# Engineering a nanobody against a barstar domain-containing protein

The target was a barstar (barnase inhibitor) domain-containing protein from an Elusimicrobiota bacterium.

Target sequence: MIFIMNDNFLATPLPPDIADMTVFEAAAISASARRAGFAVFELDGAGMKAKPALMEHIARSLAFPGDFGENWDALIDYLGDMANFHKNNKILILIGAAAEIAGSDPALYSELRNVCGLACNNAREWSKGAVILKFIFIS

Starting nanobody, numbered sequentially along the chain: QVQLVESGGGLVQAGGSLRLSCAASGSLSSFSLVGWYRQAPGKQRELVAAIYSGGRTDYADSVKGRFTLSRDNAKNTVYLQMNSLKPEDTAVYYCNVSGMAEYWGQGTQVTVSS

Predicted complex (target, then binder):
């Protein structure tokens, strides 16, 4: 009867940090996020099918400061610091066409998800819960 | 800065067809998603069809099999062919692109009479 979306996903810095959904569900959540004051960023998984391309695409699309080292440890740190870069404590990052990453390189996809989770944990801890950082992987 | 203009709406009887157009002033291929959205009175705007930069299309379950999205890159135009229209398809239809979700045009009204 009622399909209750997880209203708490965006409302709390606490897990879950990552959600998987269709582009139609993500569009609805994204609209809600913008109304709630989130900065919403969109990545294109079709451009993220190899590690160098993934690093370059993320850095450009999220406007990382110029000394990004293009390795996993650096990515965790930069993603965790998004609130400082963008002057907004509420950050939602959409990864479109995420199935193309998973289909091309499952290990790369798994590493990316791990990095996103670690970044959310860092954002939460570094800000003592004031920052909400969330990722949506769109199939 | 891309500008988008919707057209092609109108009044049709249930079972009828309409073709909507979304004309852009710039290249649509620079966006990861170009979508058609609709908003019925008293409801939130919802995405109903999407075309990605690589050419893949996705449709909401409510329109799948009835709506067909296509793109003419030479004209920077996206088309939504709507067949087998139902009264519940009545809405203002908008096109938009990824990264511009806070900027909406006037849309084009589609009214499906029973």
């Amino acid at each position: 009867m009622i399909f209750i979306m997880n209203d708490n996903f965006l409302a709390t810095p606490l897990p879950p940090d990552i959600a998987d959904m269709t582009v139609f569900e993500a569009a609805a959540i994204s609209a809600s996020a913008r109304r709630a004051g989130f900065a919403v960023f969109e990545l294109d998984g079709a451009g993220m099918k190899a590690k160098p391309a993934l690093m370059e695409h993320i850095a450009r699309s999220l406007a990382f400061p110029g000394d990004f080292g293009e390795n996993w440890d650096a990515l965790i740190d930069y993603l965790g610091d998004m609130a400082n870069f963008h002057k907004n404590n509420k950050i939602l990052i959409l990864i479109g066409a995420a199935a193309e990453i998973a289909g091309s390189d499952p290990a790369l996809y798994s590493e990316l998800r791990n990095v996103c989770g670690l970044a959310c944990n860092n954002a939460r801890e570094w800000s003592k819960g004031a920052v909400i950082l969330k990722f949506i992987f769109i199939s | 800065q891309v500008q988008l203009v919707e057209s092609g709406g109108g009044l049709v009887q249930a079972g009828g067809s309409l073709r909507l157009s979304c004309a852009a002033s710039g290249s649509l291929s620079s966006f990861s998603l170009v979508g058609w959205y609709r908003q019925a009175p008293g409801k939130q705007r919802e995405l109903v069809a999407a075309i990605y930069s690589g050419g893949r299309t996705d449709y909401a379950d409510s329109v799948k099999g009835r709506f067909t999205l296509s793109r003419d890159n030479a004209k920077n135009t996206v088309y939504l062919q709507m067949n087998s229209l139902k009264p519940e398809d009545t809405a203002v239809y908008y096109c938009n692109v990824s990264g511009m979700a806070e900027y909406w045009g006037q849309g084009t009204q589609v009214t499906v009479s029973s």

All structures and binding outcomes described here were predicted by computer, not measured.

## 1. S98I

The substitution S98I, in CDR3, was predicted to boost binding greatly. Serine had only grazed target E42, whereas isoleucine packed against target A27, probably a good match for a nonpolar side chain. Binder S32 and L33 gained hydrogen bonds to target E42, and L33 also met target V23. Binder G99 lost its bond to target E42, and binder A101 its packing on target R34. This mutant became the parent sequence.

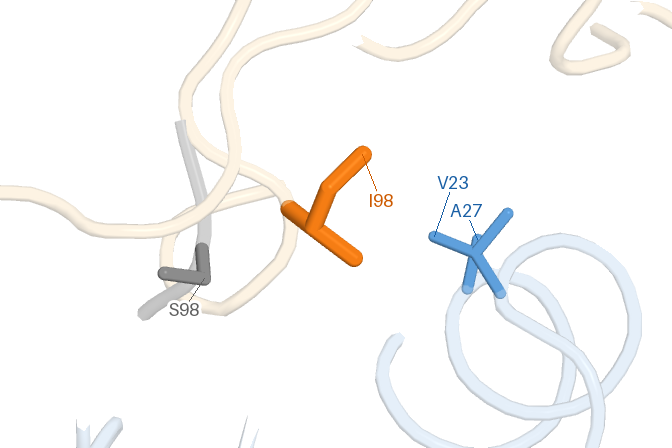
S98I near target V23 and A27, with the old binder laid onto the new pose, the old side chain gray, the new one orange and target residues blue. Each close-up shows one of several predicted models, with close polar atoms joined by dashes; the description keeps to bonds found in a majority of the models.

## 2. D58Y

With D58Y in CDR2, the mutant scored far below the parent sequence. Aspartate had rested against target V23 and F24; tyrosine kept V23 but exchanged F24 for S139. Binder R56 lost its hydrogen bond to the target S139 backbone, and binder A50 left target V23. These losses apparently outweighed new contacts from binder Y52 to target G96 and A97.

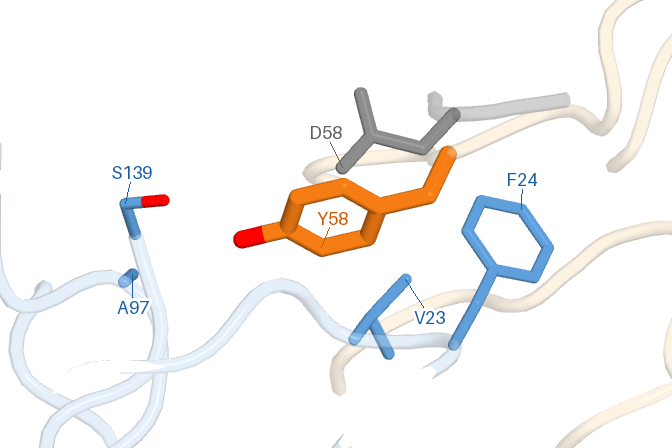
D58Y beside target V23, F24, A97 and S139.

## 3. F31I + L33Y

The CDR1 pair F31I + L33Y was predicted to diminish binding. Position 31 made no steady contact with either side chain. Tyrosine at 33 still packed on target V23 and reached target G96 and the A97 backbone, but the backbone hydrogen bond to target E42 disappeared. That loss may have mattered, although an effect of F31I on the loop could not be excluded.

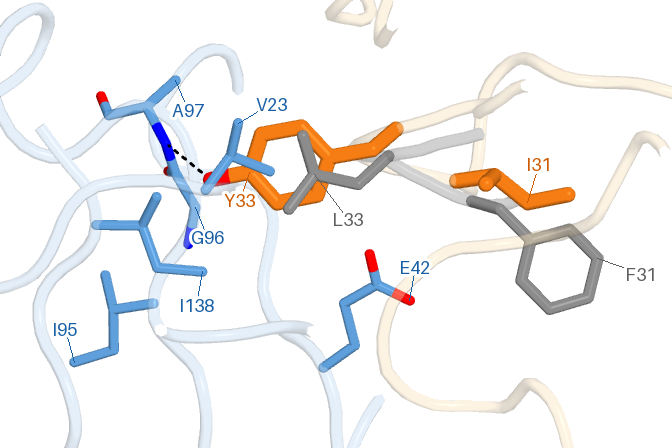
F31I + L33Y with target V23, E42, G96 and A97.

## 4. R56L

R56L, in CDR2, sharply diminished predicted binding. Arginine had hydrogen-bonded to the backbone of target S139. The leucine side chain could make no such bond and lay against target E100 instead, while binder Y52 gained contact with target G96. Trading a polar bond for a hydrocarbon beside an acidic residue was the likely cost.

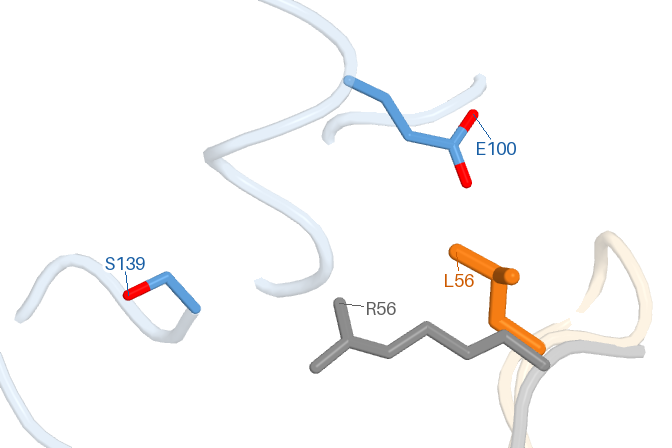
R56L near target E100 and S139.

## 5. S32D + D58F

Combining S32D in CDR1 with D58F in CDR2 gave a mutant that scored far below the parent sequence. It could not be placed reliably on the target, so its contacts were unknown. Binder S32 had bonded to target E42 and touched D44, and binder D58 had met target V23 and F24. An aspartate between two target acids might have been repelled, but either substitution could have been responsible.

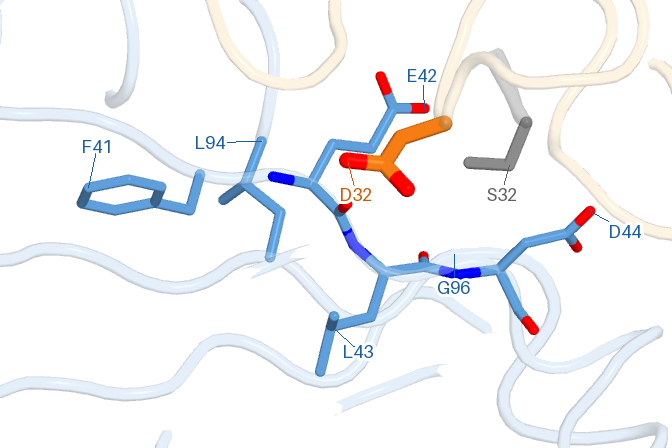
S32D laid onto the earlier pose, near target E42, L43 and D44.

## 6. L33Y + D58S

A large drop in predicted binding followed L33Y + D58S, and no trustworthy pose emerged. In the parent sequence, both positions had packed on target V23, with binder L33 also bonding to target E42 and binder D58 touching target F24. Disturbing two neighbors of V23 at once may have unsettled the interface.

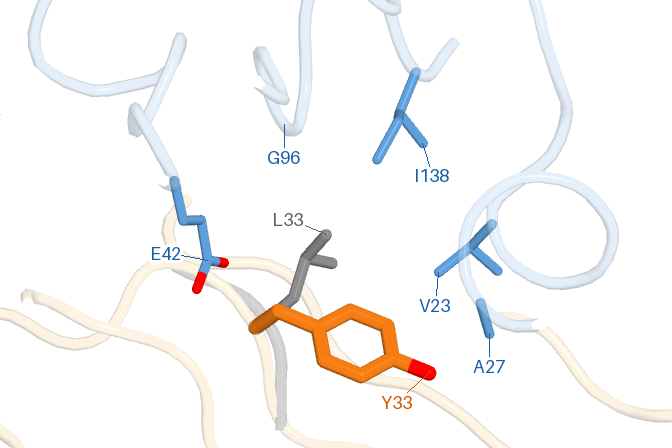
L33Y laid onto the earlier pose, among target V23, A27, E42, G96 and I138.

## 7. Y52F + V97I

The mutant Y52F + V97I, altered in CDR2 and CDR3, scored far below the parent sequence. The ring at 52, now without its hydroxyl, packed on target I138 instead of A97, and position 97 lost a faint contact with target E42. These small changes did not explain so large a drop.

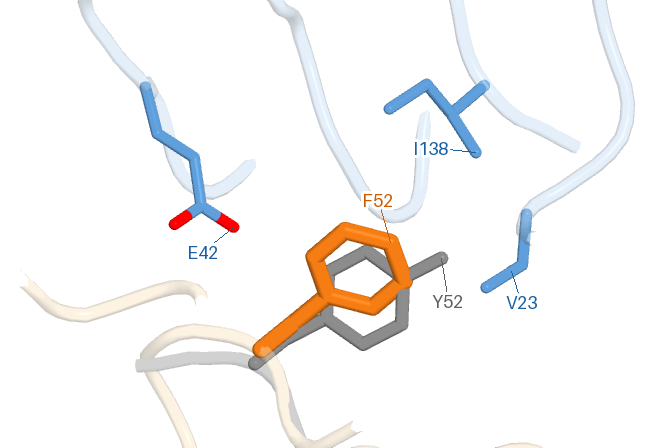
Y52F with target V23, E42 and I138, the old binder laid onto the new pose.

## 8. S32A + M100A

Together, S32A in CDR1 and M100A in CDR3 were predicted to boost binding. Position 32 gave up its hydrogen bonds to target E42 but packed against both E42 and D44. Position 100 stayed peripheral, brushing target R34 and now also E42. Binder G99 regained its backbone bond to target E42, perhaps because smaller side chains let the loops settle, though neither alanine was tested alone. Both entered the parent sequence.

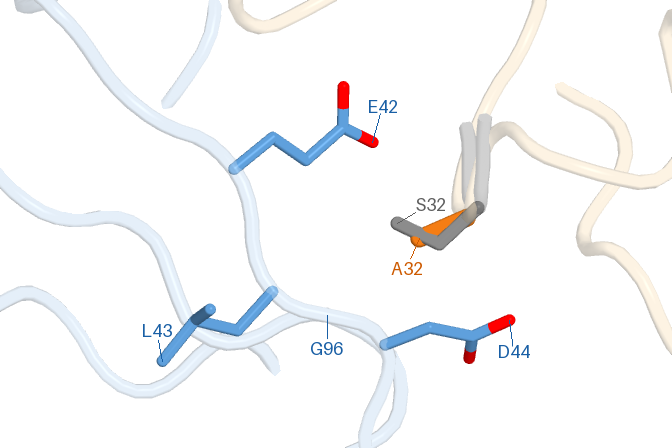
S32A beside target E42, L43, D44 and G96.

## 9. A32R + A101N

A32R + A101N left predicted binding about unchanged and was not carried forward. Arginine packed on target E42 and D44 as alanine had, forming no salt bridge despite its complementary charge. In CDR3, position 101 still only skimmed target R34. A new backbone bond from binder A100 to target R34 may have offset the one lost between binder G99 and target E42.

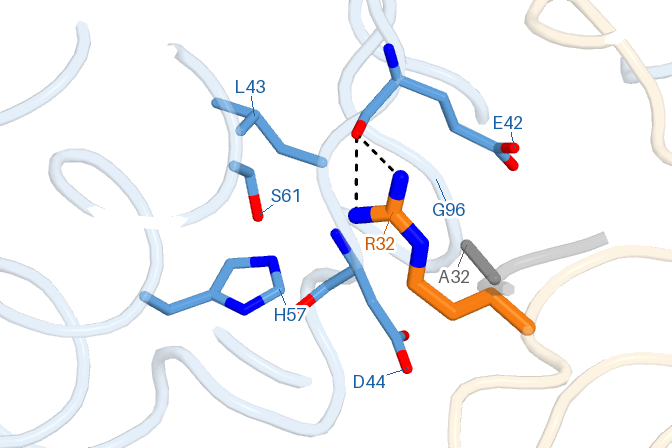
A32R with target E42, D44, H57 and S61.

## 10. F31D + L33G

F31D + L33G was predicted to diminish binding greatly. Position 31, previously just in reach of target D44, now packed on target H57 and formed a salt bridge with target R60. Glycine at 33, however, lost both the packing on target V23 and the backbone bond to E42. Binder A32 also left target D44, and binder I98 left target A27. A new salt bridge evidently could not make up for the lost contacts.

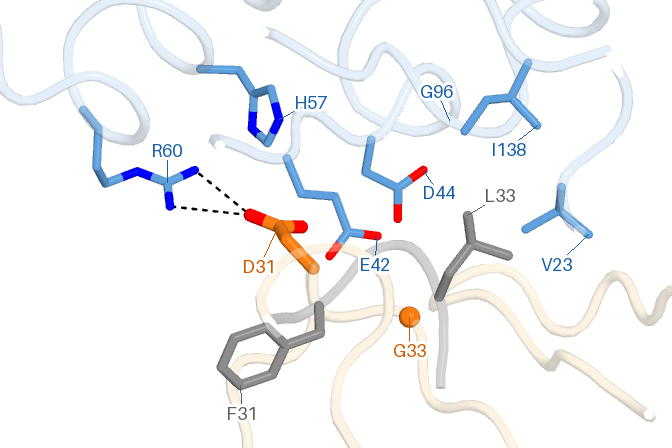
F31D + L33G with target V23, E42, D44, H57 and R60.

## 11. D58T + G99L

The mutant D58T + G99L scored about level with the parent sequence, which was retained. Threonine preserved the contacts with target V23 and F24. Leucine at 99 packed on target E42, L94 and I138, while its backbone bonded to target S30 and R34 rather than R34 and E42. Other contacts formed too, though binder L47 left target A27. Extra contacts thus did not guarantee stronger predicted binding.

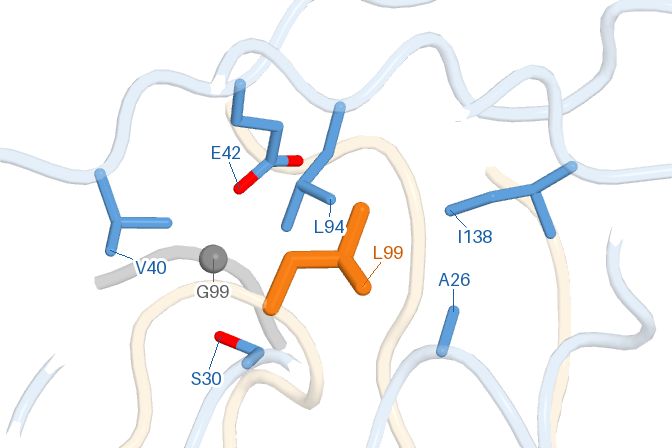
G99L among target S30, E42, L94 and I138.

## 12. D58Y

Repeated on the parent sequence that now carried A32 and A100, D58Y again scored far below it. Aspartate had packed on target V23 and F24, but the tyrosine mutant had no dependable pose to compare. The large ring may have been hard to accommodate in the existing binding orientation.

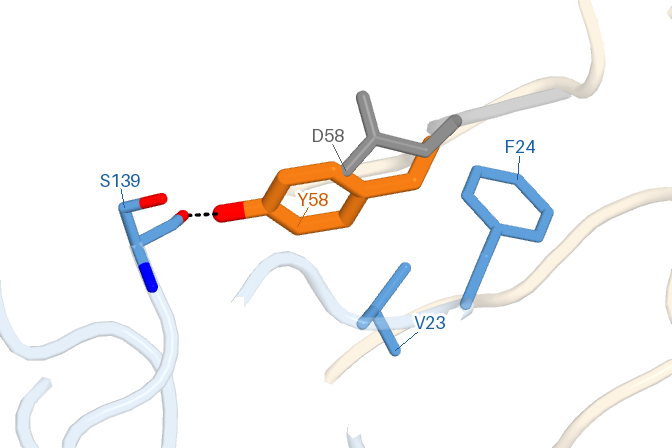
D58Y near target V23, F24 and S139.

## 13. D58Y + I98S

D58Y + I98S, which restored the original serine in CDR3, scored above the parent sequence and replaced it. The nanobody shifted on the target. Tyrosine now kept both target V23 and F24, and added packing on S139 and a hydrogen bond to its backbone. Position 98 traded packing on target A27 for a hydrogen bond to E42, while binder framework residue Y37 took up contact with A27. Binder A32 moved from target D44 to L43, binder L33 packed on target E42 instead of V23, and binder A50 also left V23.

This mutant differed from the preceding one only at position 98. Isoleucine had probably favored a pose that did not suit Y58, and serine allowed one that did. The value of each residue appeared to depend on the other.

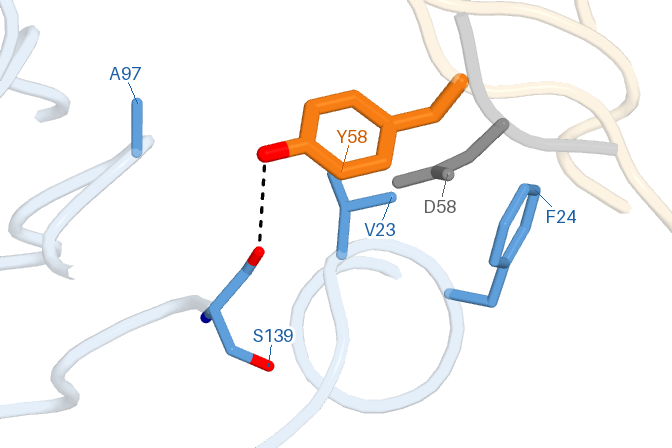
D58Y with target V23, F24, A97 and S139.

## 14. A32L

Predicted binding fell steeply with A32L, and the mutant's placement was uncertain. Alanine had fitted against target E42 and L43. A bulky, branched hydrocarbon may have crowded this acidic stretch while offering it no polar partner.

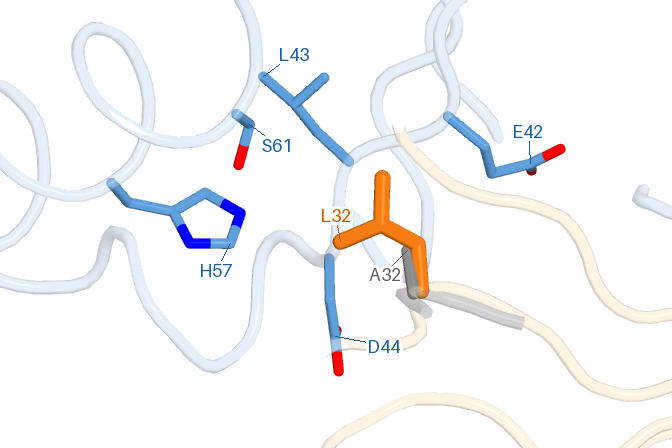
A32L laid onto the earlier pose, near target E42, L43 and D44.

## 15. A32N

A32N scored about the same as the parent sequence and was not adopted. Asparagine kept the packing on target E42 and L43, added D44, and hydrogen-bonded to target S61 and the E42 backbone. Meanwhile, binder Y52 and S98 lost their bonds to target E42, so gains and losses may have cancelled. Since asparagine and leucine are broadly similar in shape, polarity probably explained why only asparagine was tolerated.

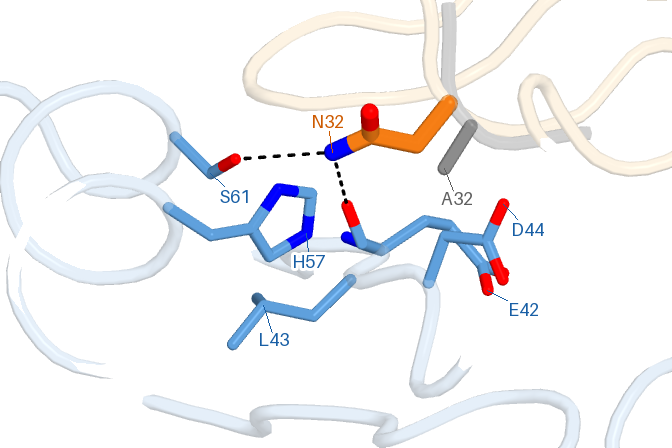
A32N beside target E42, L43, D44 and S61.

## What the target favored

The best design was mutant 13, which differed from the start by S32A + D58Y + M100A. It scored far above the starting nanobody, and its interface was predicted with confidence.

Final sequence: QVQLVESGGGLVQAGGSLRLSCAASGSLSSFALVGWYRQAPGKQRELVAAIYSGGRTYYADSVKGRFTLSRDNAKNTVYLQMNSLKPEDTAVYYCNVSGAAEYWGQGTQVTVSS

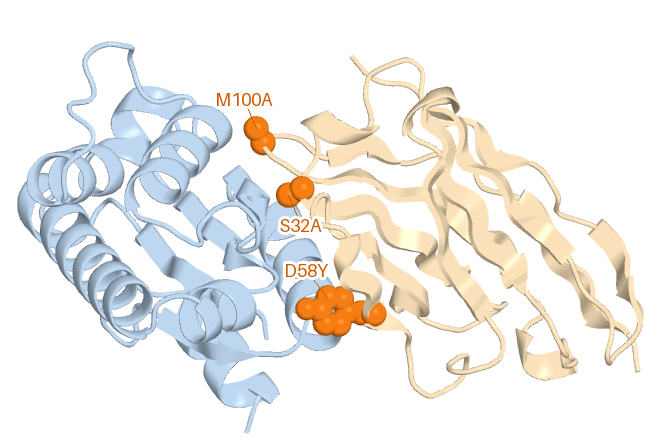
The final complex, with the target pale blue, the binder pale orange and side chains that differ from the start as orange spheres.

The predictions favored a binder that covered the target's nonpolar V23, F24 and A27 with hydrophobic and aromatic side chains, here framework Y37, L47 and A60 together with Y58. The target's acidic strand took hydrogen bonds: E42 from binder Y52, S98 and the G99 backbone, and D44 from binder S53 and G54. Binder A32, L33 and A100 packed along the same strand. Salt bridges joined binder R56 to target E100 and binder E102 to target R34.

Among binder positions, the predictions favored alanine at 32, with asparagine tolerated, along with leucine at 33, tyrosine at 52 and arginine at 56. They disfavored leucine at 32 or 56. Mutants containing D32, G33, Y33 or F52 also scored poorly, although each carried a second substitution. Above all, positions 58 and 98 were best chosen together: I98 worked with aspartate or threonine at 58, but Y58 was favored only alongside S98.